Designing a minibinder for an ABM domain-containing protein from Stappiaceae

Target sequence: MTEPCLELVVFKVKDADKARLARRAAQDTVSTYDGFLSWTAYEACEDKGLFADVVLWRDLNAAKAAADKVMKDPGFKAIMAEIDGLVTMSHYQADRTVTADAVAA

Starting binder sequence: SELEKKAEEMFKEIVKELEKQGKTLSPEQESEMYEKFKEVYLEAMAEGDSKEDMYSWLYWALFFALAAQ

Modelled complex:
Amino acid sequence: MTEPCLELVVFKVKDADKARLARRAAQDTVSTYDGFLSWTAYEACEDKGLFADVVLWRDLNAAKAAADKVMKDPGFKAIMAEIDGLVTMSHYQADRTVTADAVAA
Amino acid sequence: SELEKKAEEMFKEIVKELEKQGKTLSPEQESEMYEKFKEVYLEAMAEGDSKEDMYSWLYWALFFALAAQ
């Protein structure tokens, strides 16, 4: 059993409003892919048109197979048309998670 | 064919751009990805997509697929 694979994509878009809508269609599409676990879509707090996707996959192979499938999938056509640059795209395994304690003071 | 030559030109352009950003593919990865991309390119052209549309959405679709390798 392997740990989930985190996919981090940071990219710029031409039109944030169009990209936001197109991204929702892409999320609906990818949610049906084998090995998909979750996609949290972020927009930068202080840089309009800078987006980040945090996607969890069952494992690295599922993430790579999904990238191939996305290339053919019309559900991604609109979001791909809005991209204006890639800042980074990489895959990660979790090391350690620390959360705030839910303890009454 | 002429369409296959154009597909190859677009693919090589994107690979070169990824190399400028520090991403290098093995010859095996490049060959496998090119065959998949060529199929998508030819299908899009058969469905009537313009060259401009191809350099909009398909450029980034391939770019992301290659970057994920």

All structures and all gains or losses in binding described here are computed, and none has been checked by experiment.

1. In the binder's third helix, Ser56 grazes the target's Lys14, Met80 and Ala81, while Ala61 rests against target Met71. What does Ser56Asp + Ala61Gly do? Prediction: The mutant is a poorer predicted binder than the starting sequence, which remains the working design. No reliable bound arrangement emerges. Glycine may loosen the helix while removing a methyl group from the interface, though the aspartate could also contribute.

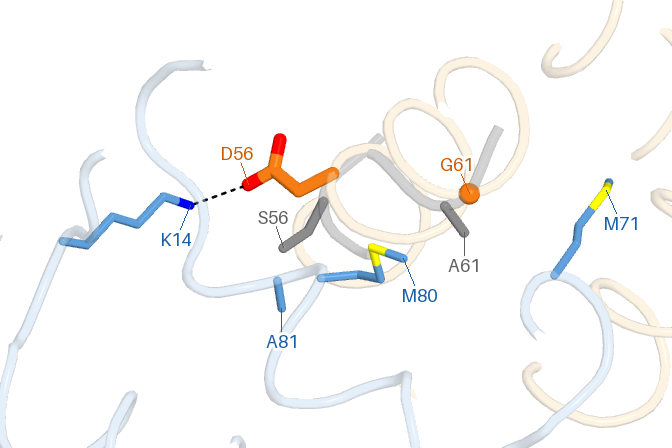
Ser56Asp + Ala61Gly with target Lys14, Met71, Met80 and Ala81, showing old side chains in gray, new ones in orange and target residues in blue. These views use one predicted model apiece and draw its polar contacts as dashes; the discussion ignores those that don't recur across predictions.

2. Binder Ala61 meets target Met71, and binder Ala68 lightly brushes the target's Lys64, Ala67, Met89 and His91. How does Ala61Pro + Ala68Lys fare? Prediction: It is a far poorer predicted binder and cannot be placed confidently on the target. Proline lacks the backbone hydrogen that a helix uses for bonding, so distortion is plausible. The long lysine may also be hard to accommodate.

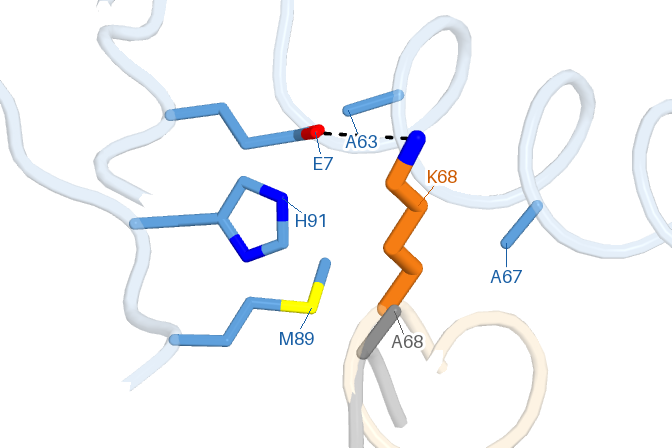
Ala68Lys with target Glu7, Ala63, Ala67, Met89 and His91.

3. Gln21, in the binder's first helix, only just reaches target Leu86, while Ala67, in its third, lies against target Met89. What follows from Gln21Phe + Ala67Leu? Prediction: A better predicted binder results and becomes the working design. Phe21 now packs against Leu86, and Leu67 keeps the Met89 contact. Larger nonpolar side chains probably cover these hydrophobic strand residues more fully, although neither replacement is tested alone.

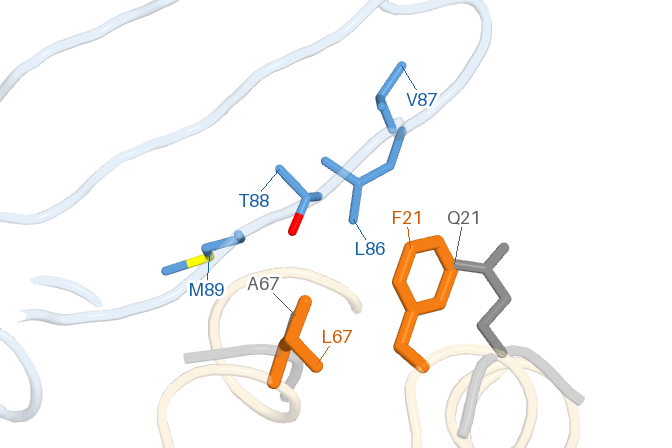
Gln21Phe + Ala67Leu with target Leu86, Val87, Thr88 and Met89.

4. Binder Phe21 covers target Leu86, loop residue Asp49 forms a salt bridge with target Lys77, and third-helix Trp57 lies across target Lys77, Met80 and Ala81. What about Phe21His + Asp49Glu + Trp57Ala? Prediction: This is a far poorer predicted binder. All three positions keep their partners, but alanine offers much less surface than tryptophan and histidine is more polar than phenylalanine, so reduced hydrophobic burial is a likely cause. Among other shifts, binder Glu39 loses its salt bridge to target Lys72.

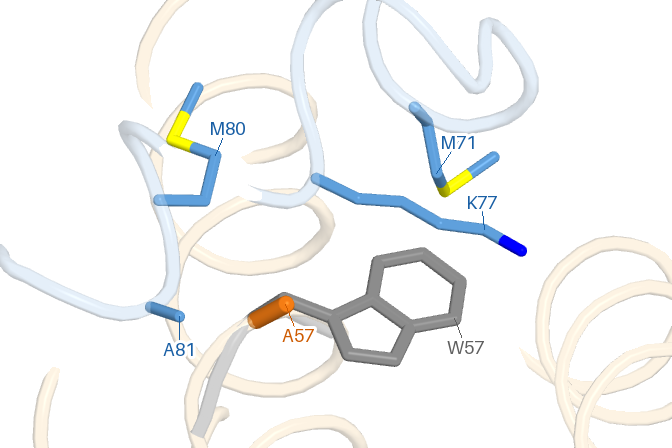
Trp57Ala with target Met71, Lys77, Met80 and Ala81.

5. The binder's Phe21 and Leu67 contact target Leu86 and Met89 respectively, and the backbone of its terminal Gln69 hydrogen-bonds to target Lys64. Where does Phe21Gly + Leu67Gln + Gln69His lead? Prediction: It gives a far poorer predicted binder, with no dependable model of the complex. Removing two nonpolar side chains from the target's strand surface may explain this, while the histidine's part is unknown.

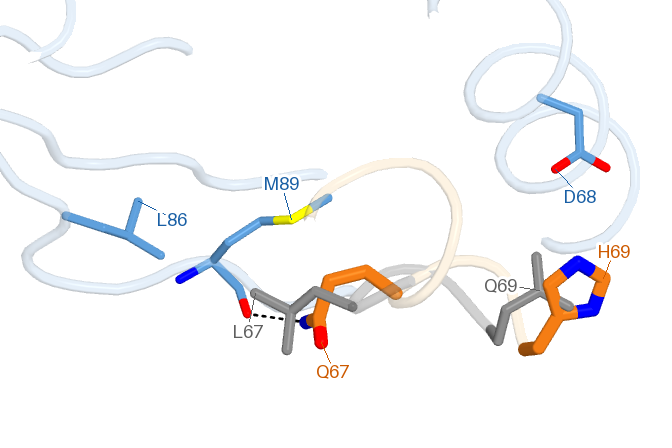
Leu67Gln + Gln69His with target Asp68, Leu86 and Met89.

6. In the working design's third helix, Ser56 hydrogen-bonds to the backbone of target Ala81, and Leu62 leans on target Met71. What is the effect of Ser56Ile + Leu62Trp? Prediction: The pair makes a far poorer predicted binder. Ile56 trades the hydrogen bond for packing against Ala81, and Trp62 still meets Met71. The binder's second helix loses its salt bridges to target Asp68 and Lys72, along with Phe37's contact with Met71, suggesting that the added bulk displaces it.

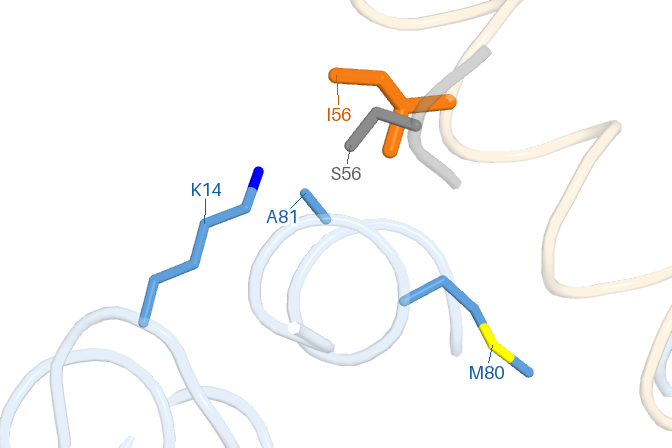
Ser56Ile with target Lys14, Met80 and Ala81.

7. Lys36, in the binder's second helix, pairs with target Asp68. In its third helix, Leu58 skims target Met71 and Leu62 sits against it. How does Lys36Pro + Leu58Gly + Leu62Pro compare? Prediction: It is a poorer predicted binder. Pro36 loses the salt bridge and only grazes Met71, Gly58 has no lasting target contact, and Pro62 stays against Met71. Two prolines and a glycine probably also destabilize the helices.

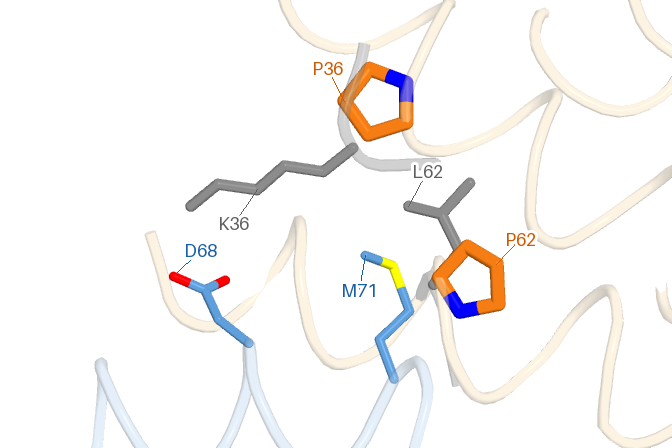
Lys36Pro + Leu62Pro with target Asp68 and Met71.

8. Trp60, in the binder's third helix, spans target Met80, Ile83, Gly85 and Leu86 and hydrogen-bonds to the Ile83 backbone. Binder Gln69 bonds through its backbone to target Lys64. What comes of Trp60Tyr + Gln69Glu? Prediction: The result is a far poorer predicted binder. Tyr60 packs only against Ile83 and bonds to the Gly85 backbone instead. Glu69 keeps its backbone bond but brings negative charge near target Asp68. Reduced coverage and repulsion may both matter.

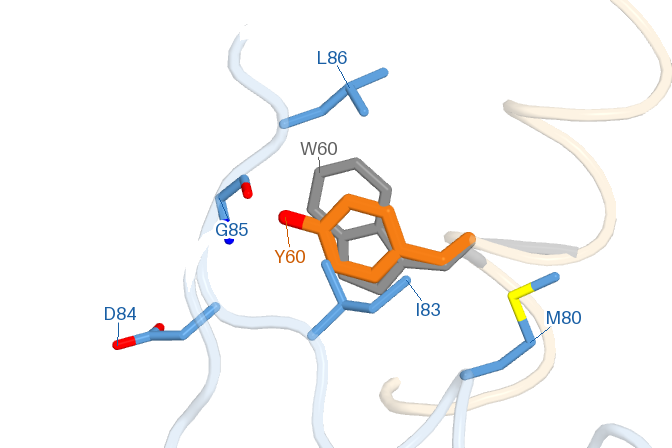
Trp60Tyr with target Met80, Ile83, Asp84, Gly85 and Leu86.

9. On the binder, second-helix Val40 contacts target Lys72, Ala61 meets target Met71, and third-helix Ala65 brushes target Ala67, Asp68 and Met71. What happens with Val40Glu + Ala61Lys + Ala65Val? Prediction: A far poorer predicted binder emerges, without a convincing position on the target. Lysine may not fit where alanine sat. Glycine and proline at binder position 61 also accompany uncertain complexes, hinting that it needs a small, helix-favoring residue.

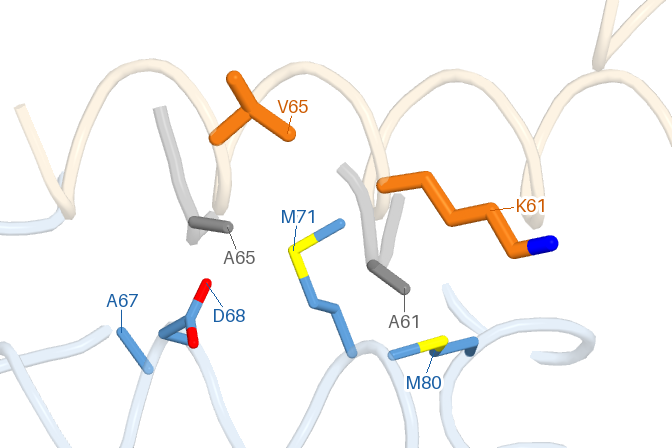
Ala61Lys + Ala65Val with target Ala67, Asp68, Met71 and Met80.

10. Binder Phe21 rests on target Leu86, while second-helix Lys36 and Glu39 form salt bridges with target Asp68 and Lys72 respectively. What should we expect from Phe21Tyr + Lys36Arg + Glu39Arg? Prediction: This mutant is a poorer predicted binder. Tyr21 keeps the packing and adds a hydrogen bond to the Leu86 backbone, and Arg36 preserves its bridge. Arg39 has no stable partner, so reversing the charge opposite Lys72 is a plausible cost.

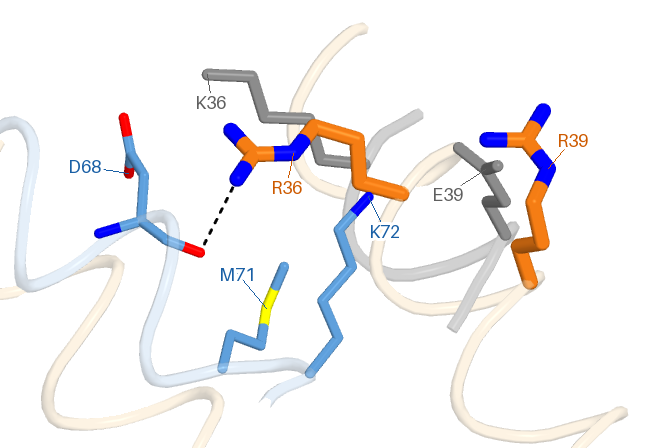
Lys36Arg + Glu39Arg with target Asp68, Met71 and Lys72.

11. Phe37, in the binder's second helix, lies against target Met71, and binder Ala65 makes glancing contact with target Ala67, Asp68 and Met71. How does Phe37Leu + Ala65Glu turn out? Prediction: These replacements yield a poorer predicted binder. Leu37 no longer holds a target contact, and binder Glu39 and Val40 let go of target Lys72. Glu65 packs against all three of its neighbors, but its carboxylate probably repels Asp68.

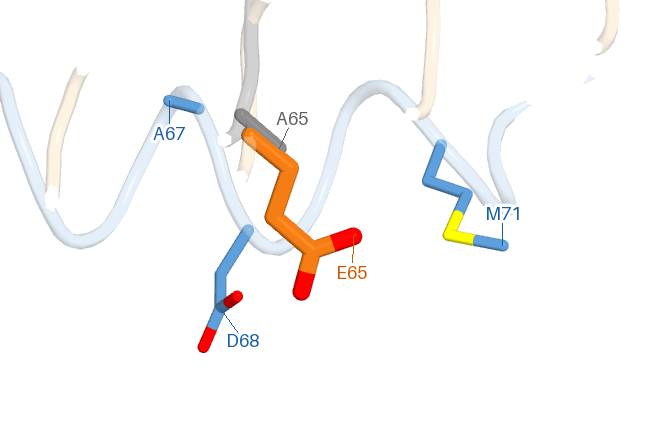
Ala65Glu with target Ala67, Asp68 and Met71.

12. Leu18, in the binder's first helix, has no consistent target contact. Binder Ala65 skims target Ala67, Asp68 and Met71, and binder Ala68 skims target Lys64, Ala67, Met89 and His91. What does Leu18Ala + Ala65Asn + Ala68Ser bring? Prediction: It is a far better predicted binder and becomes the working design. Asn65 packs against target Ala67 and hydrogen-bonds to Asp68, while Ala18 stays off the target and Ser68 keeps the same light contacts. Binder Gln69 gains a bond to the Lys64 backbone, although Phe37 leaves Met71. A neutral hydrogen-bond donor probably suits Asp68 as glutamate and valine cannot, but the gain belongs to the three replacements together.

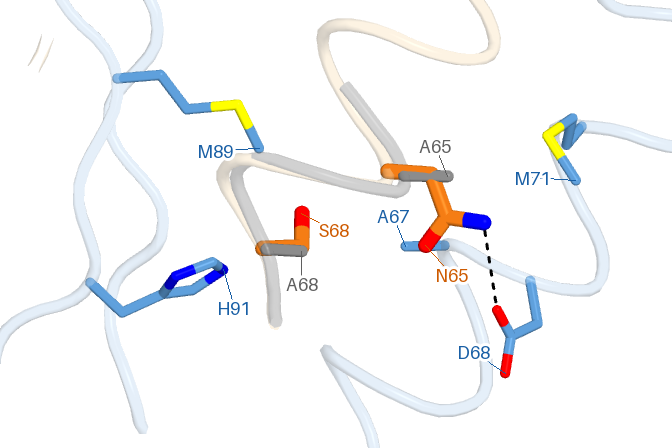
Ala65Asn + Ala68Ser with target Ala67, Asp68, Met71, Met89 and His91.

13. Binder Asp49 now scarcely reaches target Lys77, and third-helix Met54 has no regular target partner. What is the outcome of Asp49Glu + Met54Leu? Prediction: The mutant is a better predicted binder and takes over as the working design. Glu49 forms a salt bridge with Lys77, probably helped by its extra methylene group. Leu54 makes no persistent target contact but might act within the binder. Glu49 also appears in mutant 4, where the accompanying replacements may outweigh any benefit.

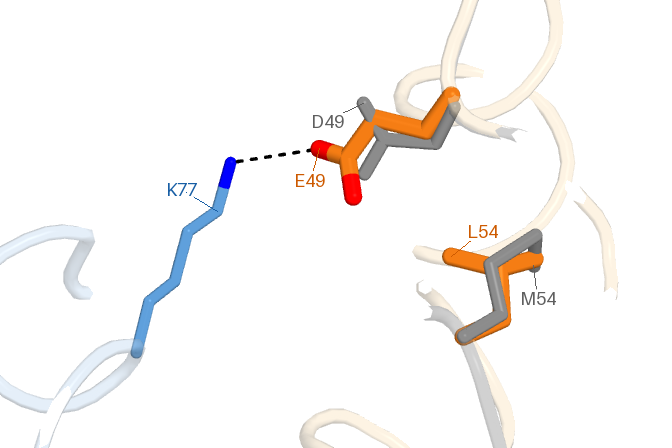
Asp49Glu + Met54Leu with target Lys77.

14. Binder Ser56 now sits against target Ala81, and Trp57 covers target Lys77, Met80 and Ala81. What do we get from Ser56Pro + Trp57Ala? Prediction: We get a far poorer predicted binder. Pro56 only brushes target Lys14, Met80 and Ala81, while Ala57 retains Lys77 and Ala81 but loses Met80. As in mutant 4, removing the broad ring is probably costly, and proline may disturb the helix too.

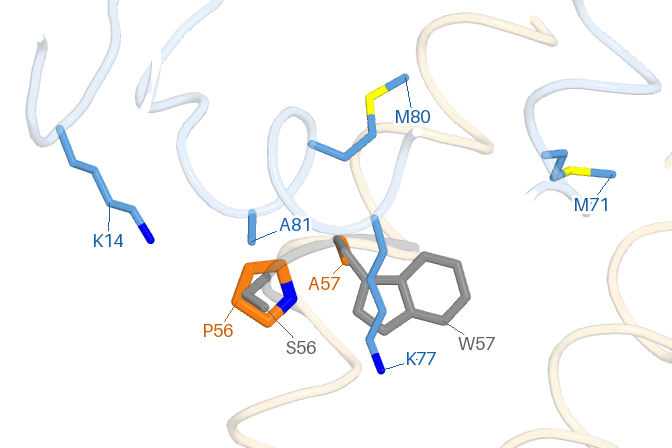
Ser56Pro + Trp57Ala with target Lys14, Met71, Lys77, Met80 and Ala81.

15. Binder Trp57 lies over target Lys77, Met80 and Ala81, and Gln69 holds target Lys64 through packing and hydrogen bonds. How about Trp57Asp + Gln69Asp? Prediction: This is a far poorer predicted binder, whose placement on the target is uncertain. Even with Lys77 nearby, a short acid is unlikely to replace tryptophan's nonpolar surface. Binder Asp69 might also repel target Asp68.

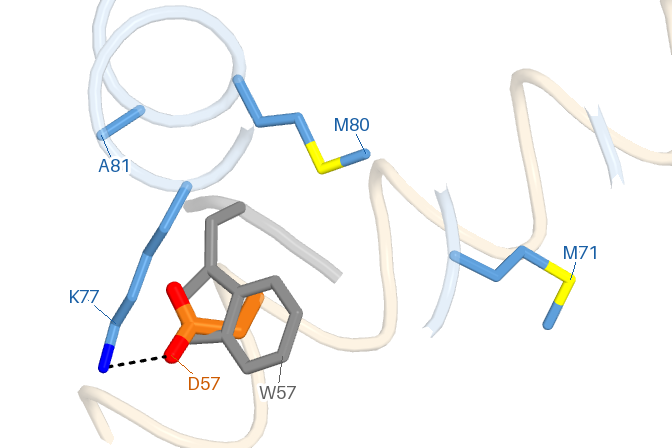
Trp57Asp with target Met71, Lys77, Met80 and Ala81.

16. Binder Leu58 grazes target Met71, and binder Ser68 lightly touches target Lys64, Ala67, Met89 and His91. What does Leu58Glu + Ser68Ile produce? Prediction: It produces a far poorer predicted binder. Glu58 finds no steady partner, while Ile68 packs against target Leu60, Ala63, Lys64 and His91. The binder's second helix gains contacts, but Glu49 loses its salt bridge, Trp57 leaves target Ala81, and Trp60 loses its bond to target Ile83. The binder may be shifting at the expense of more valuable interactions.

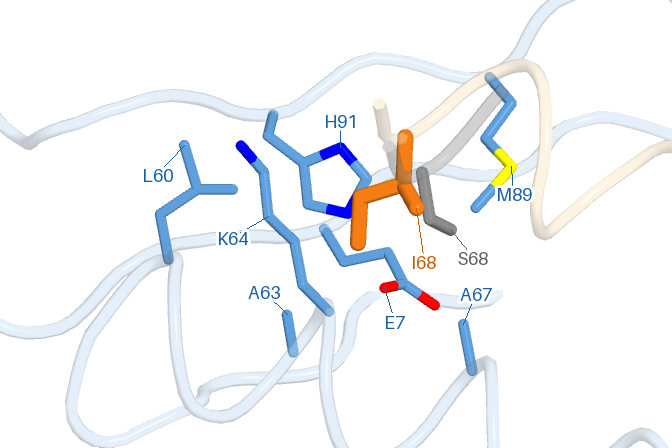
Ser68Ile with target Leu60, Ala63, Lys64, Ala67, Met89 and His91.

The best design overall is mutant 13, a far better predicted binder than the start, with a confidently modelled interface. It carries Leu18Ala + Gln21Phe + Asp49Glu + Met54Leu + Ala65Asn + Ala67Leu + Ala68Ser.

Final binder sequence: SELEKKAEEMFKEIVKEAEKFGKTLSPEQESEMYEKFKEVYLEAMAEGESKEDLYSWLYWALFFNLLSQ

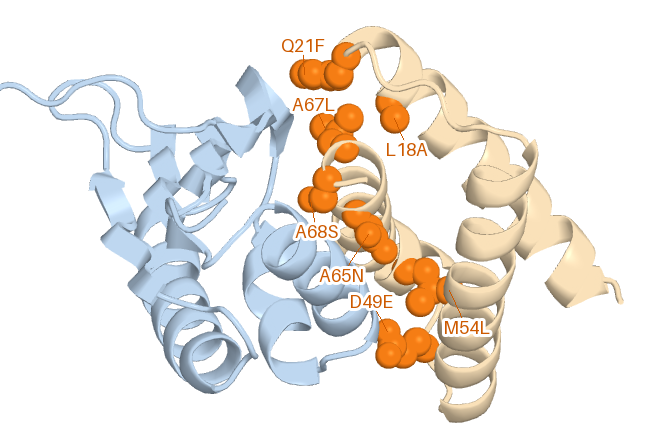
The final complex, with the target in pale blue, the binder in pale orange and side chains that differ from the start as orange spheres.

What does this target want from a binder? Every mutant combines replacements, so preferences at single positions are inferences. The predictions favor a hydrophobic face built mainly on the binder's third helix. Trp57 covers target Lys77, Met80 and Ala81, while Trp60 reaches from target Met80 to Leu86 and bonds to the Ile83 backbone. Small Ala61 and medium-sized Leu62 meet target Met71. Nonpolar Phe21 and Leu67 cover target Leu86 and Met89, alongside binder Phe63 and Phe64, which are never varied.

Around this face, the predictions favor complementary polar groups: Lys36 and neutral Asn65 for target Asp68, Glu49 for target Lys77, and Gln69 for target Lys64, with small serines at binder positions 56 and 68. They disfavor proline or glycine in the binder's helices, smaller substitutes for either interface tryptophan, acids near target Asp68, positive charge opposite target Lys72, and extra bulk at binder positions 56, 61, 62 and 68.